The target is DCF84_02095, a UPF0102 protein from Bacteroidota, and the sequence used may represent one domain of it. The binding site spans a helix and a neighbouring strand. All structures and binding outcomes here are computed, and none is an experimental measurement.

Target: MKHKLGIIGERWAQLYLRQVGIMPIDQNVRYHGSEIDIIGLEKDCLVFIEVKTRRSHRYGWPESAVDSRKQAHMVQVARFYCDDMQWSSPTRFDVIALSLSGHMLSIYHIRDAFYPNLN

Starting binder, a nanobody (VHH): QVQLVESGGGLVQAGGSLRLSCAASGRTDDILTRGWFRQAPGKERDIVAAIDWEDGKTYYADSVKGRFTISRDNAKNTVYLQMNSLKPEDTAVYYCNALDPTSGIVTYIWSWGQGTQVTVSS

This is the structural model for those sequences.
Amino acid sequence: MKHKLGIIGERWAQLYLRQVGIMPIDQNVRYHGSEIDIIGLEKDCLVFIEVKTRRSHRYGWPESAVDSRKQAHMVQVARFYCDDMQWSSPTRFDVIALSLSGHMLSIYHIRDAFYPNLN
Amino acid sequence: QVQLVESGGGLVQAGGSLRLSCAASGRTDDILTRGWFRQAPGKERDIVAAIDWEDGKTYYADSVKGRFTISRDNAKNTVYLQMNSLKPEDTAVYYCNALDPTSGIVTYIWSWGQGTQVTVSS
């Protein structure tokens, strides 16, 4: 179950993604108890996105890596999603970390945060 | 350290037009994108349009496509939003922003202006 801060962060992430040319096409996609926060489309690439939200920007960035257990869960959902769509074009996994401090929003966007073999 | 100032808001009848301006000053050399967002009463802030500073590609929200145009003047460090065929649903405070690269840990800072009110009467 998501906290209010996580929901707000995911909305800000979607606005950021649109601004940088990655169109959000799905959110909170679940498969067997695992979840991908946002699925975006950048040209012909499906982008599977983990969103992390912090109240302090000094803390989140060294922890922006996705641990191996979370990676495996995301890959499982992504494989199901790609199979369901019969997707054969490129895919990648990104992390977006947001720091929400007062009226300041700091963004750390890791493109290709890890490289699972989906094919 | 980028400073953004919006202008051009006001009251207009439905079907009318307005042009918003967003002048940037301070550190402006490395801005990745500039955008327009809006916040209607009781609603959350939402994106309206954006322009990529490197390649000039534009994004528009579906609700404004064909009616709004984002453009830029690099010499004046200014981004514009031309708003045509305005509807009462376009009533909001309009904010410009910039996605400003940083050094160090964070990748970007989302800098915002103070906003300009647009009111569309029926």

Numbering is sequential along each chain and follows no antibody scheme. The target helix presents Arg11, Trp12, Leu15, Tyr16, Arg18, Gln19 and Val20, and the strand includes Met104 to His109. Initially, the binder's framework and CDRs meet the helix, while CDR3 also pairs with the strand through backbone hydrogen bonds. Each round mutates the incumbent, the best design so far, and is compared with it.

## Round 1: A50V/N97K

A50V/N97K ranks far worse, and the starting design stays. Binder Ala50 in CDR2 rests against target Gln19, to which Asn97 in CDR3 hydrogen-bonds. The variant cannot be placed with confidence. Added bulk and charge may crowd this glutamine, but the two mutations cannot be judged separately.

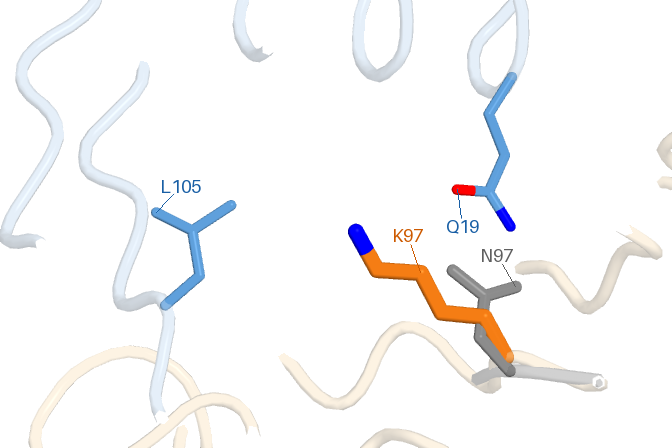
N97K laid onto the earlier pose near target Gln19 and Leu105, with the old side chain gray, the new one orange and target residues blue. Here and below, any dashes link polar atoms that lie close in one sampled model; the text goes by what most predictions agree on, which may be fewer bonds.

## Round 2: N97Y/Y108F

N97Y/Y108F is predicted to be neutral and is not kept. Binder residue 97 trades its hydrogen bond to target Gln19 for packing on Leu15. In CDR3, Phe108 preserves the contact with target Tyr16 and the backbone pairing with Ile107, and adds packing on Val20 and Ile107. Binder Trp112 gains target His103, while framework Phe37 and Ile47 lose helix contacts. Gains and losses plausibly cancel.

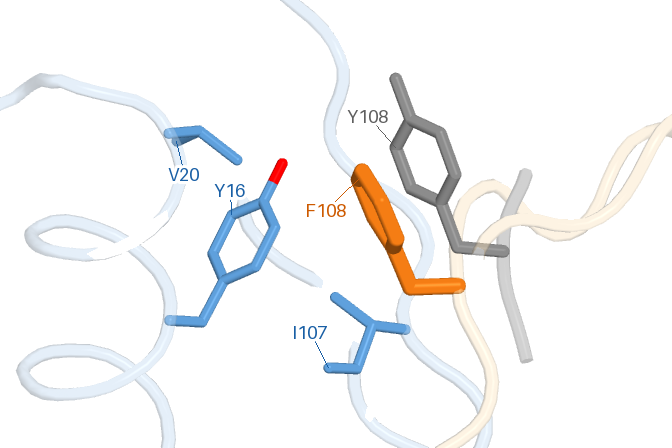
Y108F with target Tyr16, Val20 and Ile107.

## Round 3: Y59F/Y108K

Y59F/Y108K is a far poorer predicted binder and is discarded. Binder Tyr59 in CDR2 packs against and hydrogen-bonds to target Arg18, and phenylalanine lacks its hydroxyl. Lysine at binder position 108 puts a charge where a ring lay against target Tyr16. No reliable pose emerges, and either change could be responsible.

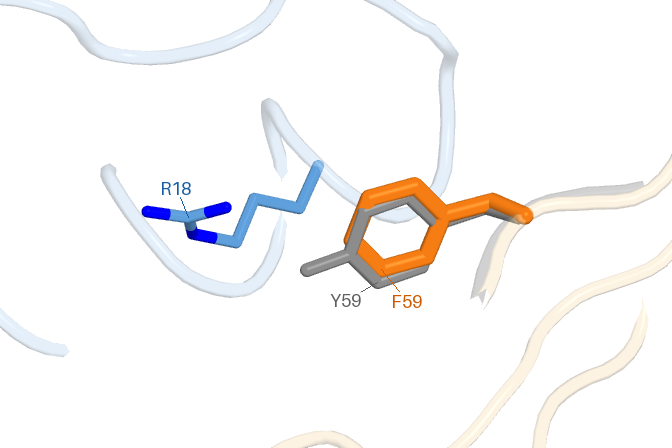
Y59F laid onto the earlier pose beside target Arg18.

## Round 4: I105Q/I109L

I105Q/I109L ranks worse, leaving the incumbent in place. Within CDR3, Ile105 only grazes target Trp61 and Tyr108, whereas Ile109 packs on target Met104 and Ser106. The variant's placement is uncertain. Leucine lacks the β-branching that suits isoleucine to a strand, which might weaken the pairing, although the polar glutamine could also contribute.

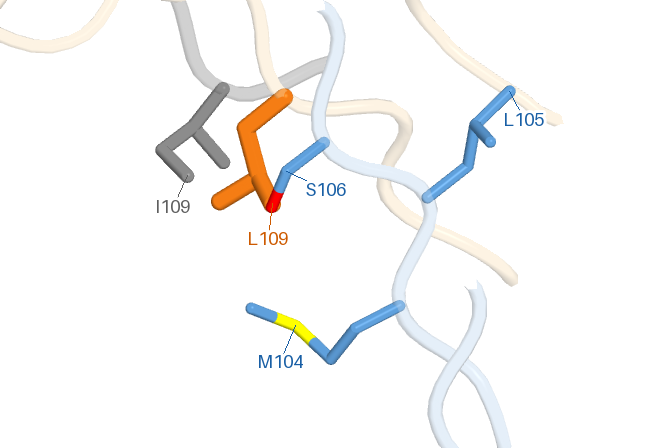
I109L with target Met104, Leu105 and Ser106.

## Round 5: I105W/I109L

I105W/I109L is likewise predicted to be deleterious and is dropped. A large aromatic now replaces the lightly engaged binder Ile105, and again no dependable pose results. Suspicion falls on the shared I109L, beside target Met104 and Ser106, but glutamine and tryptophan might both be unsuitable at binder position 105.

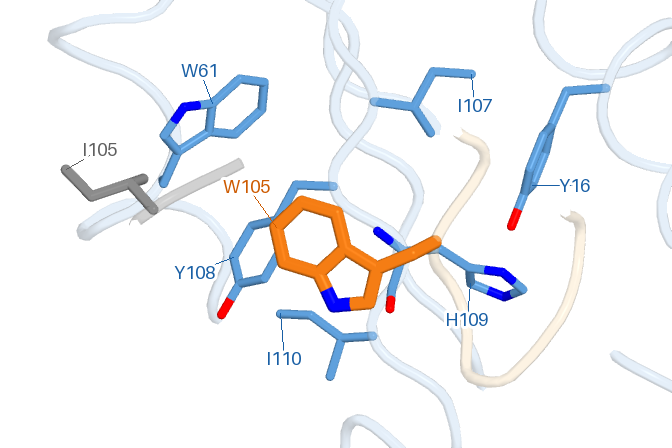
I105W laid onto the earlier pose near target Trp61, Ile107 and Tyr108.

## Round 6: Y59F/T107P

Y59F/T107P is far inferior by the score, so the starting design remains. Binder Thr107 in CDR3 pairs with the backbone of target Ile107 and hydrogen-bonds to that of His109. Proline has no amide hydrogen and may disrupt this arrangement, while Y59F again removes the hydroxyl near target Arg18. The model finds no convincing pose, and the cause is unresolved.

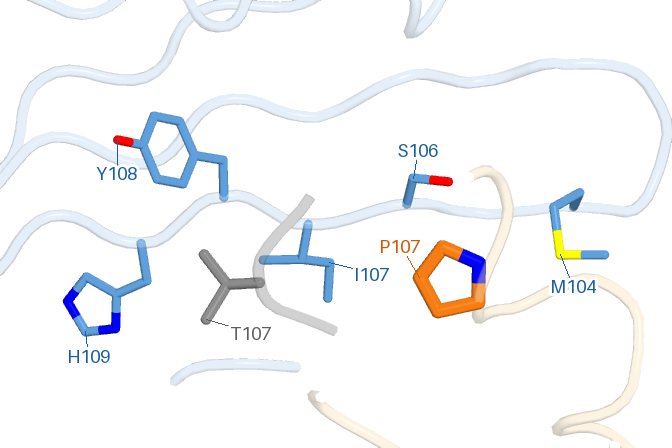
T107P laid onto the earlier pose along target Ser106 to His109.

## Round 7: L32Y/V106G

L32Y/V106G ranks better and becomes the incumbent. Binder Leu32 in CDR1 only brushed target Val20, and Tyr32 has no consistent contact. In CDR3, Val106 packed on target Ser106, whereas Gly106 forms a backbone hydrogen bond with target His109 as the pose shifts. Glycine's flexibility may let the loop settle along the strand, though a contribution from Tyr32 cannot be excluded.

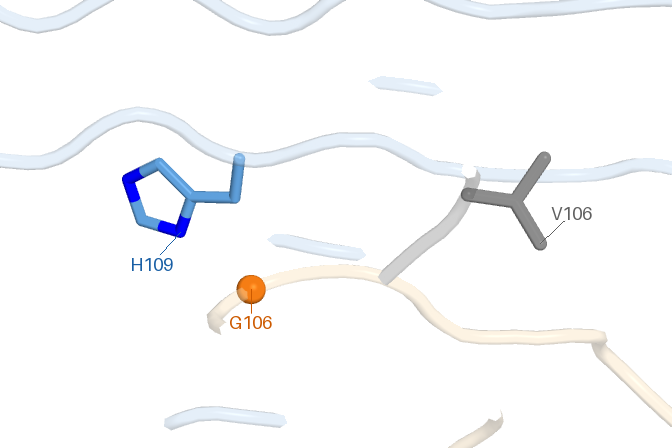
V106G with target His109, the old binder laid onto the new pose.

## Round 8: T33S/T107S

T33S/T107S is predicted to be beneficial and is carried forward. Each mutation removes a methyl group and retains a hydroxyl. Binder residue 33 in CDR1 goes from hydrogen-bonding with target Gln19 to packing against it. Binder residue 107, only lightly touching target Ile107 and Tyr108 since the shift, now also skims Trp61. These contacts do not explain the gain.

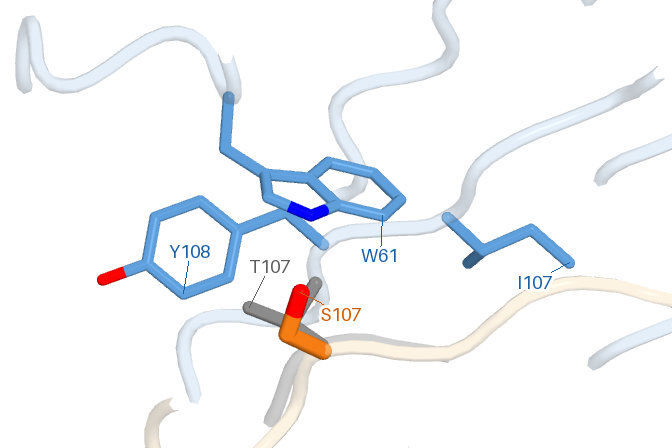
T107S with target Trp61, Ile107 and Tyr108.

## Round 9: Y108E

Y108E alone is predicted to be severely damaging and is rejected. Binder Tyr108 packs on target Tyr16 and pairs with the backbone of target Ile107, but with glutamate the complex has no trustworthy pose. This largely nonpolar patch probably needs a ring and accommodates charge poorly, consistent with the earlier phenylalanine and lysine variants.

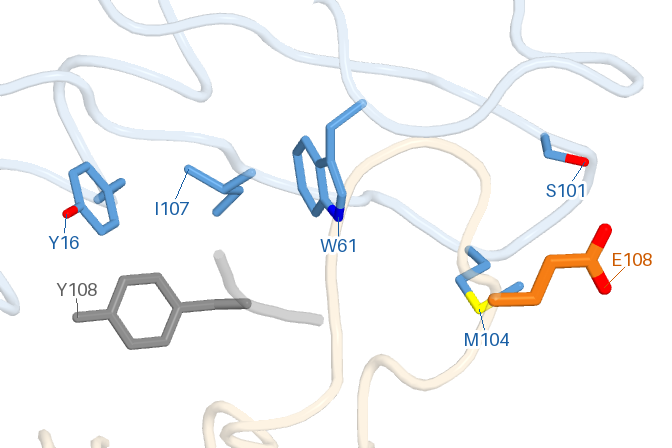
Y108E laid onto the earlier pose near target Tyr16 and Ile107.

## Round 10: L99S/S107V

L99S/S107V ranks far worse and is set aside. Binder Leu99 in CDR3 packs on target Tyr16, while Ser107 makes only glancing contacts. The variant is not confidently docked. Loss of hydrophobic cover over target Tyr16 is a plausible cause, but the valine is not tested separately.

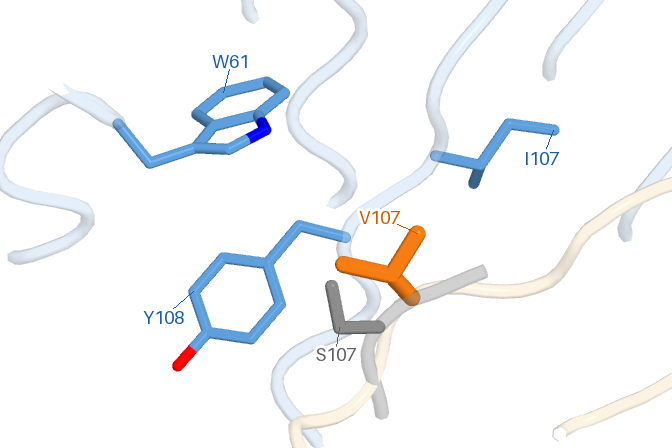
S107V with target Trp61, Ile107 and Tyr108.

## Round 11: K57R/G106M

K57R/G106M ranks about level with the incumbent, which is retained. Binder Lys57 in CDR2 lies at the edge of contact with target Lys43, whereas Arg57 hydrogen-bonds to the backbone of target Gln19. Binder Met106 keeps the backbone bond to target His109, which therefore does not require glycine, and packs on target Tyr108 and Ile110. The added contacts bring no net predicted benefit.

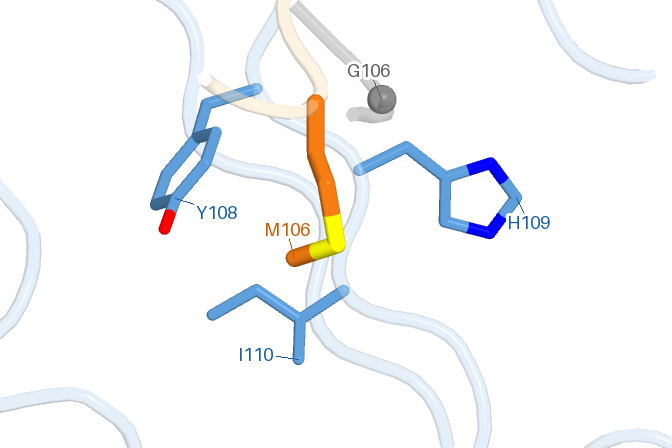
G106M with target Tyr108, His109 and Ile110.

## Round 12: S107Y

S107Y is predicted to be tolerated, without improvement, and is not adopted. Binder Tyr107 packs on target Tyr108, which serine scarcely reached. The position evidently has room for a large ring, but this peripheral packing seems to add little.

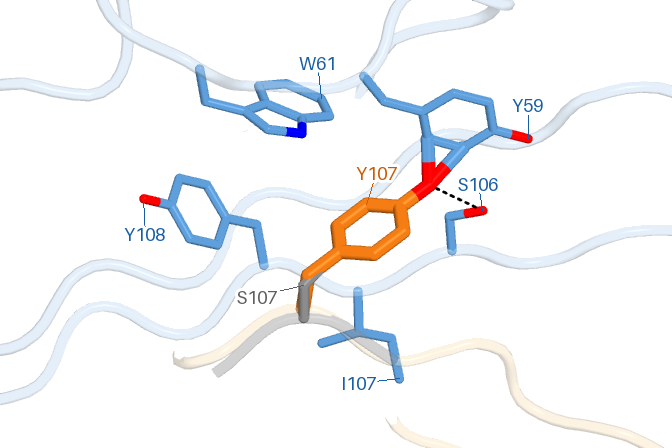
S107Y with target Trp61, Ile107 and Tyr108.

## Round 13: K57R

K57R alone gives a better predicted binder, the new incumbent. In place of lysine's marginal contact with the like-charged target Lys43, binder Arg57 hydrogen-bonds to the backbone of target Gln19 and packs on Val20. Its guanidinium group seems well suited to the end of the helix, where backbone carbonyls are typically exposed. By comparison, G106M appears to have offset this benefit in round 11.

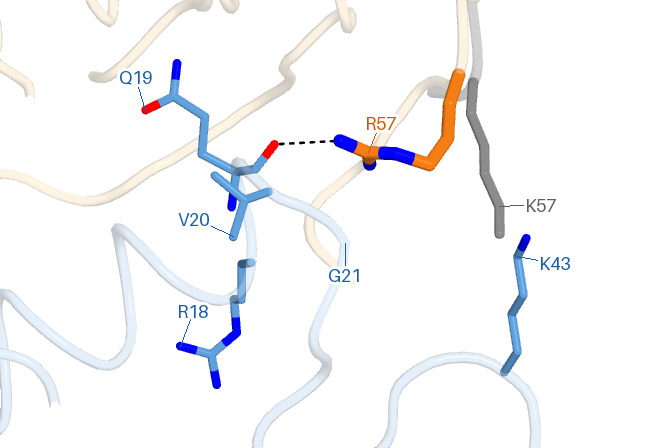
K57R with target Gln19, Val20 and Lys43.

## Round 14: R57S

R57S is inferior by the score, so arginine stays. Binder Ser57 loses both the bond to the target Gln19 backbone and the packing on Val20, presumably because it is too short. A salt bridge gained between framework Asp46 and target Arg11 does not make up the difference.

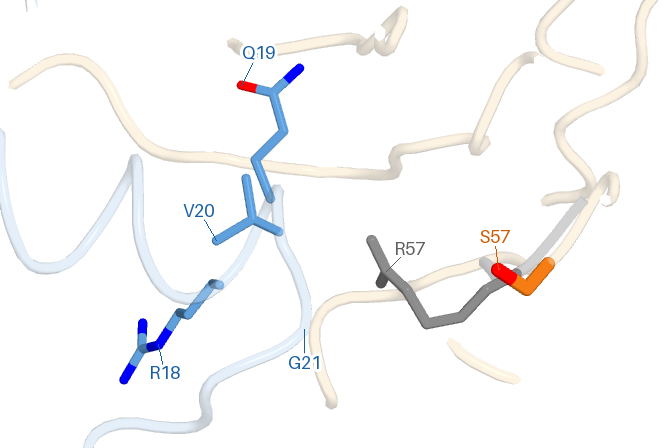
R57S with target Arg18 to Gly21.

## Round 15: G35N/Y59F

G35N/Y59F is predicted to be strongly deleterious and is not retained. Binder Gly35 in CDR1 just touches target Gln19, so asparagine may not fit. Binder Tyr59 hydrogen-bonds to target Arg18 and packs on it and Met23, whereas the variant has no credible pose. Every variant carrying Y59F ranks far worse, which suggests that the hydroxyl matters, although each also carries another mutation.

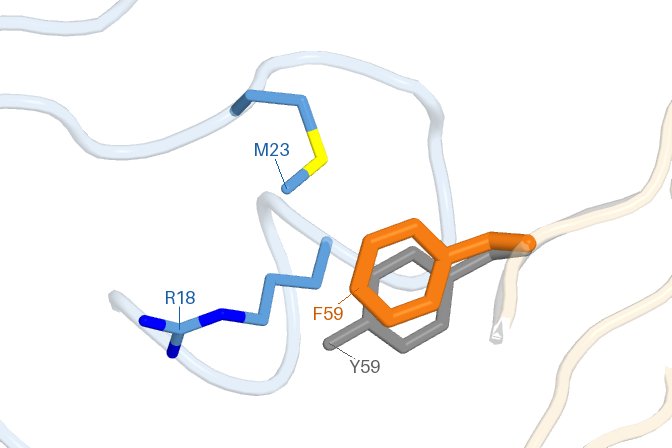
Y59F laid onto the earlier pose with target Arg18 and Met23.

## Round 16: R57Y

R57Y ranks far worse, and the incumbent stands. The binder adopts a different pose, in which Tyr57 packs on target Ile7, Ile8 and Arg11, away from Gln19 and Val20. A rigid, uncharged ring apparently cannot reproduce arginine's interaction with the helix end.

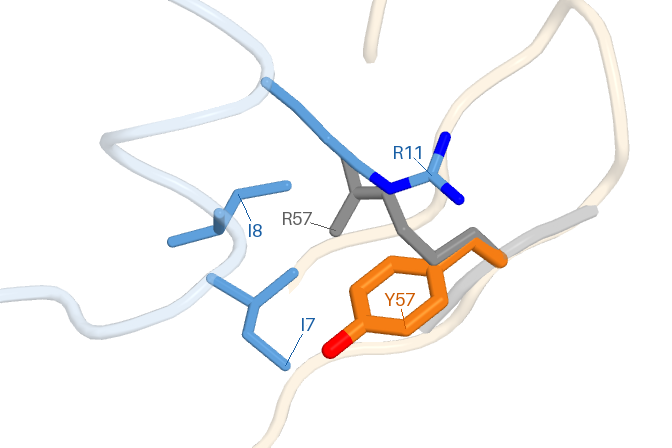
R57Y with target Ile7, Ile8 and Arg11, the old binder laid onto the new pose.

## Final design and target preferences

The best design is that of round 13, carrying L32Y/T33S/K57R/V106G/T107S. It ranks far better than the start, and its predicted interface is moderately confident. In this model, binder Tyr32 packs on target Val20, and binder Ser33 both packs on and hydrogen-bonds to target Gln19.

Final binder: QVQLVESGGGLVQAGGSLRLSCAASGRTDDIYSRGWFRQAPGKERDIVAAIDWEDGRTYYADSVKGRFTISRDNAKNTVYLQMNSLKPEDTAVYYCNALDPTSGIGSYIWSWGQGTQVTVSS

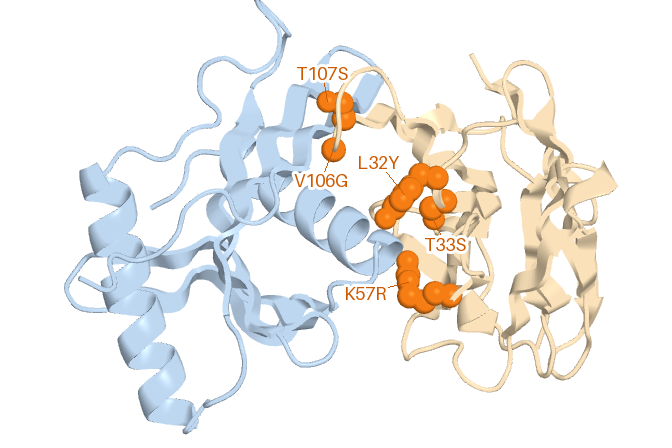
The final complex, with the target pale blue, the binder pale orange and side chains that differ from the start as orange spheres.

The predictions favor a binder that covers the helix and pairs with the strand. Binder Trp110, never varied, does both, packing among target Trp12, Leu15, Tyr16, Gln19, Leu105 and Ile107 and bonding to the Leu105 backbone. Binder Gly106 and Tyr108 extend the backbone pairing. The framework adds a salt bridge from Glu44 to target Arg11, with Phe37, Ile47 and Trp112 packing along the helix.

The clearest predicted preferences in the binder are arginine at 57, reaching the helix end, and an aromatic at 108, against target Tyr16. Evidence from paired mutations more tentatively supports Tyr59 at target Arg18, hydrophobic Leu99 and Ile109, glycine at 106, and compact residues at 33, 35 and 50 around target Gln19. Binder position 107 accepts serine or tyrosine.

The predictions argue against charge at binder position 108 and serine or tyrosine at 57. Less certainly, they disfavor lysine at 97, proline or valine at 107, and loss of the Tyr59 hydroxyl. Extra packing at the edge of the site brings no predicted gain on its own.